The surface that this antibody Fv covers on bacterial peptide methionine sulfoxide reductase is made of strands and neighbouring loops. It includes a nonpolar patch of tryptophan, valine and leucine, a glycine-containing loop flanked by acidic side chains, and the end of the target chain.

Target sequence: MVDRVPEGWTVVAYEGRSYGLTRTTRVHGQSISISAEELGGDDLISANVYRTRKAEHLRPCEVSEAKVLAFLRGWTPA

Starting binder: VH: QVQLVQSGAEVKKPGASVKVSCKAFGYTFINDFIHWVRQAPGQGLEWVGWINPRSGPTNYAQKFQGRVTMTRDTSISTAYMELSRLRSDDTAVYYCARFLVKRLAFDIWGQGTMVTVSS VL: DIQMTQSPSSVSASVGDRVTIACRASESVTRLVNWYQQRPGKAPQLLIYAASNLQSGVPSRFSGSGSGTDFTLTINSLQPEDFATYYCQQLLRQPMTFGGGTKLEIK

The predicted pose of the binder on its target:
Amino acid sequence: MVDRVPEGWTVVAYEGRSYGLTRTTRVHGQSISISAEELGGDDLISANVYRTRKAEHLRPCEVSEAKVLAFLRGWTPA
Amino acid sequence: QVQLVQSGAEVKKPGASVKVSCKAFGYTFINDFIHWVRQAPGQGLEWVGWINPRSGPTNYAQKFQGRVTMTRDTSISTAYMELSRLRSDDTAVYYCARFLVKRLAFDIWGQGTMVTVSS
Amino acid sequence: DIQMTQSPSSVSASVGDRVTIACRASESVTRLVNWYQQRPGKAPQLLIYAASNLQSGVPSRFSGSGSGTDFTLTINSLQPEDFATYYCQQLLRQPMTFGGGTKLEIK
């Protein structure tokens, strides 16, 4: 799910709107920040993903987990 | 009439800072990102970064990270780019451009601001 | 970074000629390529957006095509005012890189 998000900033489409989708991987690869900001609008979808040897842990930032997951499944290349 | 009007030419010494302004006319300033692009004499175009004037977020090309700051003042529809620790290879014309979301394109450009860095 | 390789770097042509300028991206940029014209001493001006769409006020002798990695700008029936440098740009990923430019000179 997160693995298909390219590193850095990319223009994507989601539900008829354009977003700047940013993935930032920290130096050791165990923490990933995801941010999608609506271009020309106010929507923001943001979360952190923490990877351990046994699991990935999604930490939404002021949005529901369901909204983050729907975005991560539903975005398409612009 | 939609336009972007930039501040005048600057001559600076190495190590100084410069702040270029870009005032928007004829459209709703907060609706579209402002990008900055520079062009060294006789050279091509180089993307510097953007600001989202609605909420203030910025993104910079890696080579400028730590030396560039983009800000805006929505009350006067003006974007700013400040470049610090200037060196001679920063000599360029600096353009602001509107990134029109509907077209994903730089449809309106400022006239450019020449920044010359020389000892 | 996505590299945009533009060719030729310069071209000399006569009024009325058809000129084609190529731009290749180092990885797919979908259709998110724009073309700009820059006359000497002036800011760039948008010609083509999303590979093939003509910007308002741009003469119909300009056209663009391509998707993925290979893009072209075509000028049919070259006019004296088309003397300029032309740049492609990808807008899919930051940094939003430009091609190196093609200087068009009129014979």

All structures and binding changes here come from computational prediction, and none is a laboratory measurement. H: and L: mark the binder's heavy and light chains, target residues have no prefix, and numbering runs sequentially along each chain. Each design is built on and compared with the baseline, meaning the best design so far.

The first design combines H:N52D with L:R93T. In CDR-H2, H:N52 hydrogen bonds to E37. In CDR-L3, L:R93 rests against P6 and T10 and hydrogen bonds to T10 and the E7 backbone. The design underperforms in silico and is dropped. It has no reliable modelled pose, but both replacements make the binder more negative near a target glutamate, so either could be responsible.

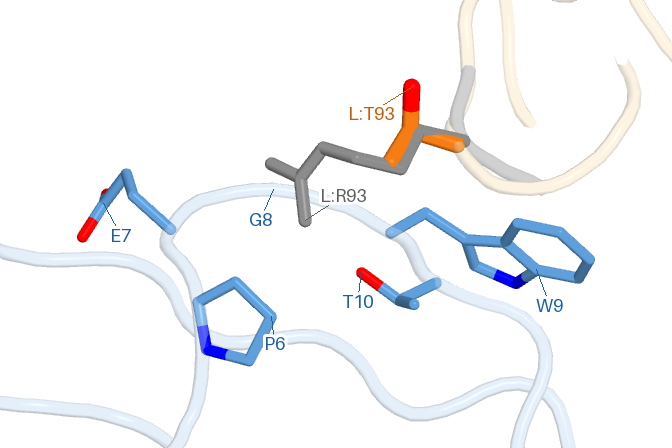
L:R93T overlaid on the baseline pose beside P6 through T10, with the old side chain gray, the new one orange and target residues blue. In every panel, a dashed line is a polar contact in that particular model; a bond that most other predictions lack is treated as absent in the text.

H:R54N and L:L32V replace a CDR-H2 arginine that forms a salt bridge with D42 and a CDR-L1 leucine that lies against A78. This pair is predicted to impair binding and is not kept. The new contacts are uncertain. Asparagine cannot supply the salt bridge and valine has less reach than leucine, but their effects cannot be separated.

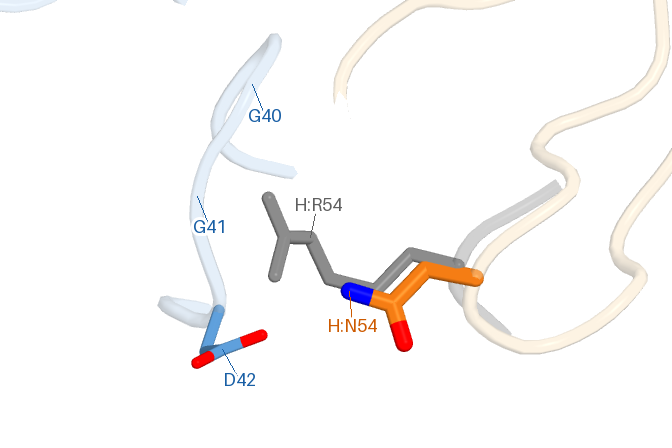
H:R54N superimposed on the baseline pose, next to G40, G41 and D42.

L:R93M changes only the arginine that meets P6, E7 and T10. The design ranks lower, so the arginine stays. No dependable pose emerges. Methionine is also long and flexible, which suggests that the arginine's charged tip contributes something, perhaps attraction to the region around E7.

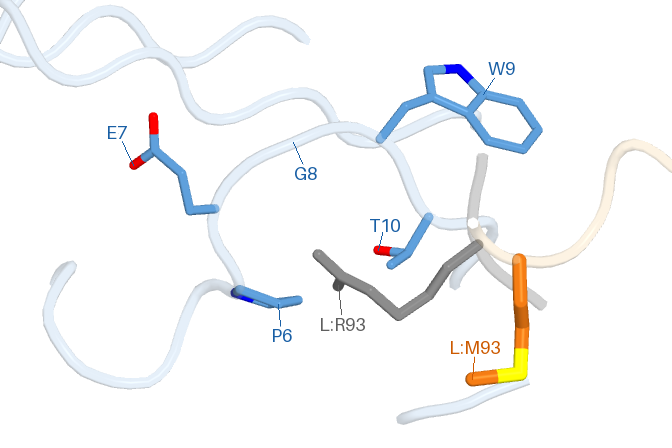
L:R93M alongside the target stretch from P6 to T10.

In CDR-H3, H:F99I replaces a phenylalanine that only grazes L39. The result is a poorer predicted binder and is set aside. Its placement on the target is uncertain, and so marginal a contact does not explain the loss. The ring may help support the shape of the loop.

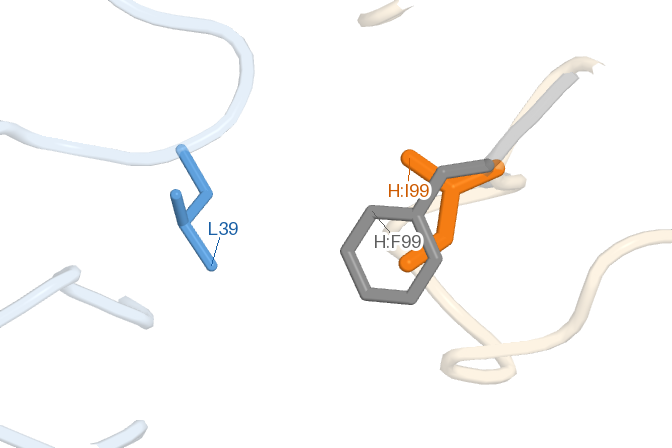
H:F99I near L39, drawn on the baseline pose.

H:R54K gives the salt bridge partner of D42 a different basic side chain. Predicted binding is essentially unchanged, and the baseline keeps arginine. Lysine forms the same bridge, so a positive charge on a long side chain appears sufficient in this setting.

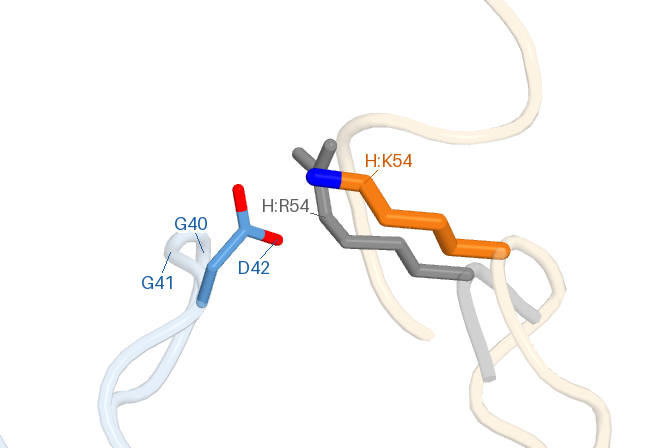
H:R54K facing G40, G41 and D42.

H:L104Y puts tyrosine in place of the CDR-H3 leucine that sits against V11. The modelled interaction gets much weaker, and leucine is retained. The variant cannot be placed with confidence. A bulky ring with a polar hydroxyl plausibly fits poorly on this nonpolar part of the strand.

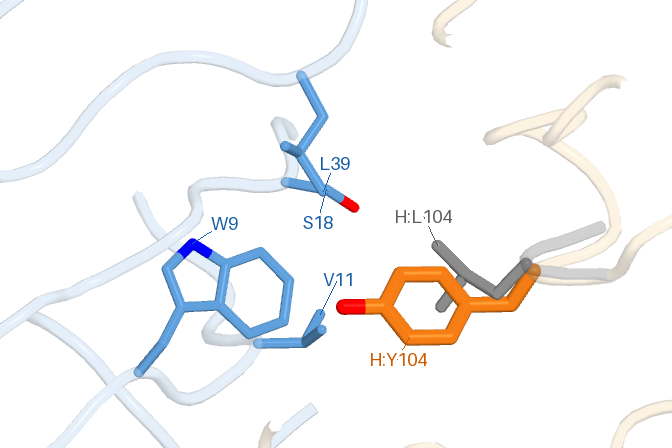
H:L104Y laid over the baseline pose, among W9, V11, S18 and L39.

H:P57R replaces a CDR-H2 proline that makes only faint contact with E37. This design outperforms the start by a wide margin in silico and becomes the baseline. The arginine lies along E37 and forms a salt bridge with it. Nearby, H:R54 gains a hydrogen bond to the G41 backbone and closer contact with G41 and D42. The likely benefit is that both acidic side chains now have a positive partner, although removing proline may also let the loop settle closer.

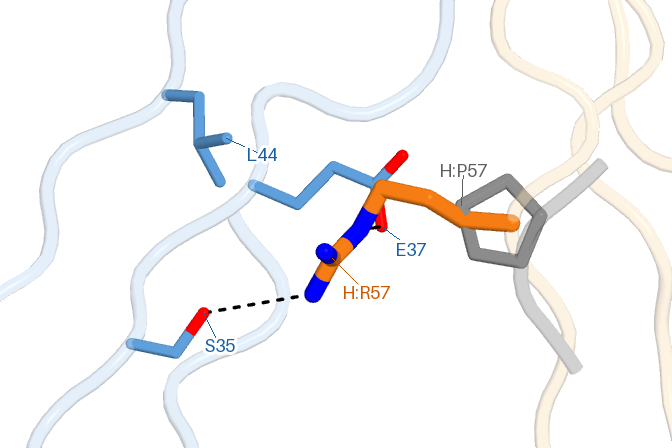
H:P57R with S35, E37 and L44.

The next design makes two CDR-L3 replacements, L:L91V and L:Q94A. L:L91 brushes W9 and V11, while L:Q94 rests on W9 and shares a backbone-to-backbone hydrogen bond with it. Together they are predicted to improve binding, and both enter the baseline. Valine only skims V11, and alanine keeps both interactions with W9. H:F33 now reaches W9 too, while L:R93 loses its hydrogen bonds to E7 and T10. Smaller side chains may let the tryptophan seat better between the two chains, but neither replacement can be credited alone.

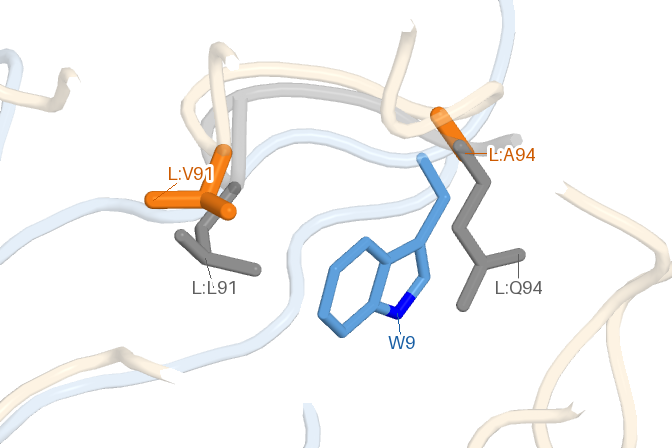
L:Q94A and L:L91V around W9.

H:N31F enlarges a CDR-H1 residue at the fringe of G40, and the accompanying H:L104V shortens the leucine against V11. The design ranks far lower and is discarded. Phenylalanine makes no more contact with G40 than asparagine does, valine scarcely reaches V11, and H:R54 loses a hydrogen bond to the G40 backbone. Together with the tyrosine result, this suggests that H:104 needs about the size of leucine, though H:N31F may share the blame.

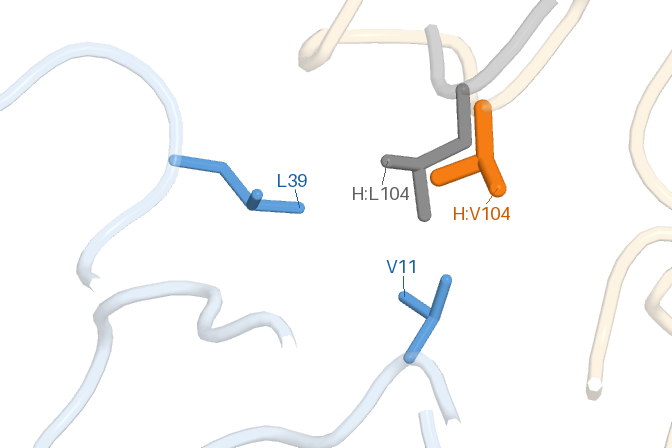
H:L104V beside V11 and L39.

H:R103D reverses the charge of a CDR-H3 residue that has no consistent contact with the target. It ranks about level with the baseline and is not adopted. Aspartate also finds no lasting partner, which probably explains the tolerance. L:R93 regains its hydrogen bonds to T10 and the E7 backbone without evident benefit.

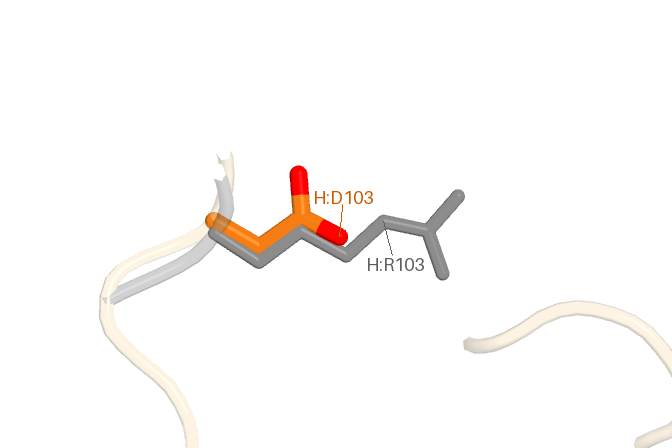
H:R103D, with no target residue near enough to show.

H:N52L exchanges the asparagine that hydrogen bonds to E37 for a nonpolar residue of similar size. This is a much poorer predicted binder, so the baseline stands. Leucine hardly meets E37, and H:R54 loses its contact with G41 and its hydrogen bonds to the G40 and G41 backbone. The cost may therefore come from leucine's shape unsettling CDR-H2 in this setting, and need not come from the missing E37 bond alone.

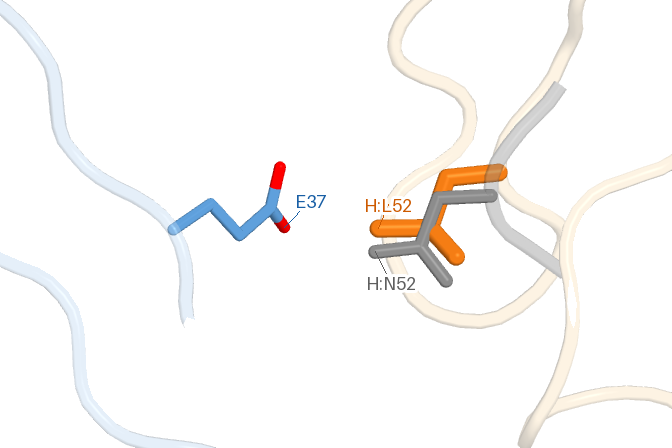
H:N52L opposite E37.

L:A94L enlarges the alanine that touches W9 and pairs with its backbone. The modelled interaction stays about as strong, and alanine remains. Leucine still contacts W9 but lacks the backbone bond. H:F33 and H:W50 both lose contact with W9, and H:S55 loses a hydrogen bond to E37. In return, H:F33 meets E37, the L:L92 backbone bonds to T10, and L:R93 bonds to the E7 backbone. These gains and losses seem to cancel.

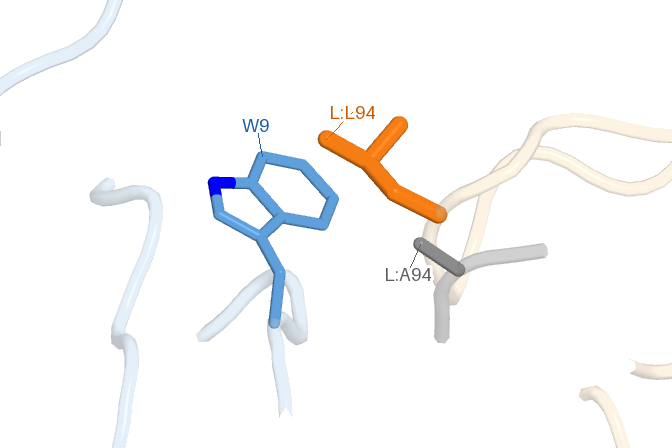
L:A94L next to W9.

In CDR-H1, H:F33L replaces the phenylalanine lying against W9 and L39. The design is a better predicted binder and takes over as the baseline. Leucine touches the same two residues, so the contacts do not account for the gain. A smaller, more flexible nonpolar side chain may fit between them more comfortably.

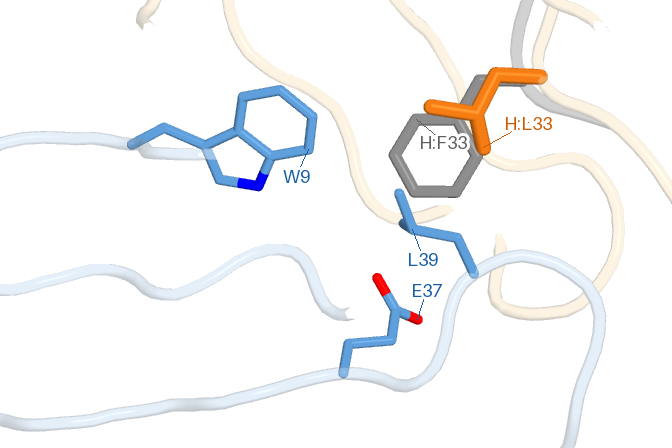
H:F33L among W9, E37 and L39.

H:R103D is then made on the baseline carrying H:L33, where the arginine still has no regular target partner. There is no appreciable change in silico, and the replacement is left out. Aspartate again makes no stable contact, consistent with charge mattering little at this position.

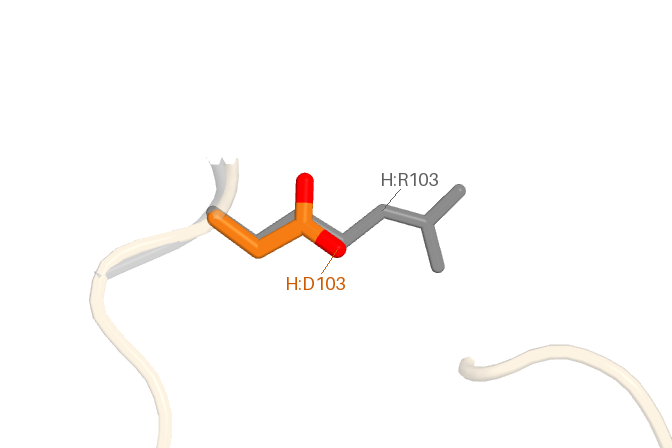
H:R103D in the H:L33 background, without any target residue in drawing range.

H:R54D places an acid where arginine bridges to D42, lies against G41 and hydrogen bonds to the G40 backbone. The modelled interaction gets weaker, and arginine is kept. Aspartate loses those contacts and brings its negative charge close to D42. Repulsion in place of attraction is the likely cause, which agrees with lysine being tolerated here.

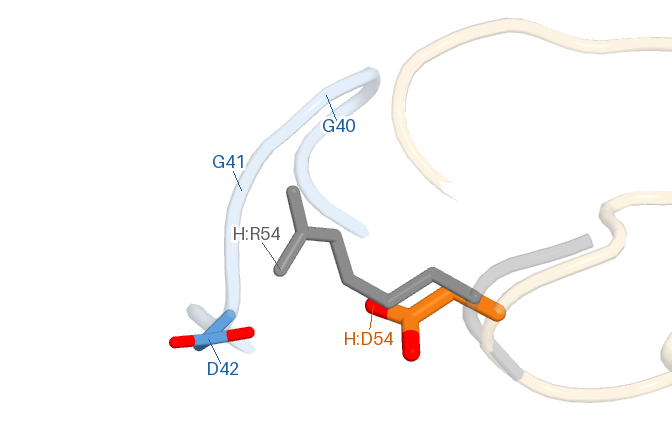
H:R54D by the loop of G40, G41 and D42.

H:N31S and H:N52I replace two asparagines, the first in glancing contact with G40 and the second hydrogen bonded to E37. The pair ranks roughly even with the baseline and is not carried forward. Serine remains at the edge of G40, while isoleucine presses against E37 without a hydrogen bond. Close packing may substitute for that bond in a way that leucine's looser contact does not. However, this design also differs from the H:N52L design at H:31 and H:33, so side chain shape is only one possible explanation.

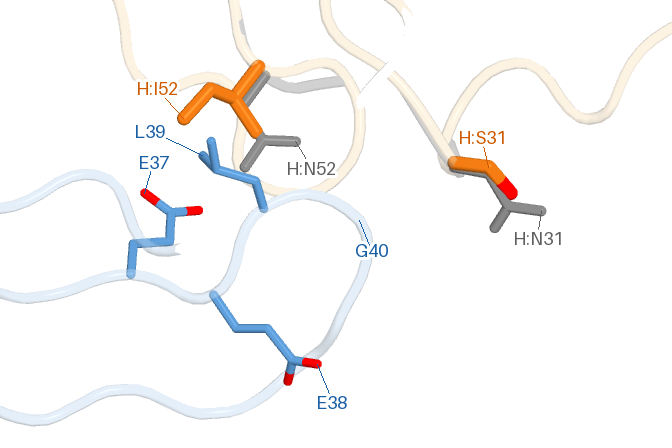
H:N52I and H:N31S along E37, E38, L39 and G40.

H:S55K is paired with L:L32Y. The CDR-H2 serine hydrogen bonds to E37, and the CDR-L1 leucine rests on A78. The combination underperforms in silico and is dropped. Lysine bonds to the D42 backbone instead of E37, and H:R57 gains a hydrogen bond to S35. Tyrosine stays against A78 and bonds to its backbone, while L:T30 loses its own bond there. The new bonds apparently do not repay what is displaced, though the cost could lie at either site.

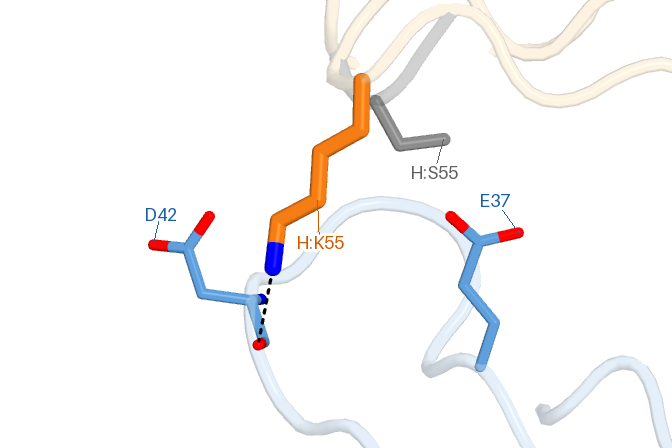
H:S55K with E37 and D42.

The best design overall carries H:F33L, H:P57R, L:L91V and L:Q94A. It ranks far higher than the start as a predicted binder, and its interface is modelled with confidence.

Final binder: VH: QVQLVQSGAEVKKPGASVKVSCKAFGYTFINDLIHWVRQAPGQGLEWVGWINPRSGRTNYAQKFQGRVTMTRDTSISTAYMELSRLRSDDTAVYYCARFLVKRLAFDIWGQGTMVTVSS VL: DIQMTQSPSSVSASVGDRVTIACRASESVTRLVNWYQQRPGKAPQLLIYAASNLQSGVPSRFSGSGSGTDFTLTINSLQPEDFATYYCQQVLRAPMTFGGGTKLEIK

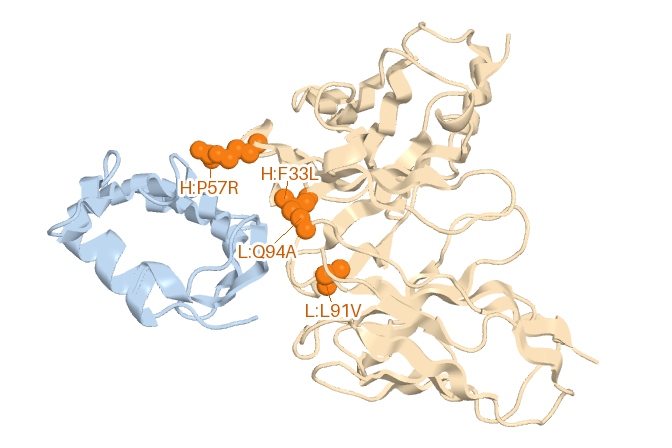
The whole final complex, with the target pale blue, the binder pale orange and side chains that differ from the start as orange spheres.

On the acidic part of this target, the predictions favor long, positively charged side chains from CDR-H2. Arginine at H:57, the clearest single gain, pairs with E37 and lies against L44. H:54 pairs with D42, as either arginine or lysine in the starting background. The small polar residues H:N52 and H:S55 add hydrogen bonds to E37, although isoleucine at H:52 is tolerated alongside H:N31S.

On the nonpolar patch, they favor closely fitting hydrophobic side chains. H:L33, H:W50, L:A94 and L:M96 surround W9, H:L33 and H:V101 cover L39, and H:L104 meets V11. In CDR-L3, valine at L:91 with alanine at L:94 is preferred to the larger starting pair. The backbones of L:L92 and L:A94 pair with the target strand, L:R93 lies over T10, and L:T30 and L:L32 hold the terminal A78.

The predictions argue against an acid at H:54, leucine at H:52, tyrosine at H:104, isoleucine at H:99 and removing the charge at L:93. Shortening H:104 is also suspect, though the evidence comes from a paired replacement. Reversing the charge at H:103 makes little difference, so positive charge is expected to help mainly where it sits close to one of the target's acidic side chains.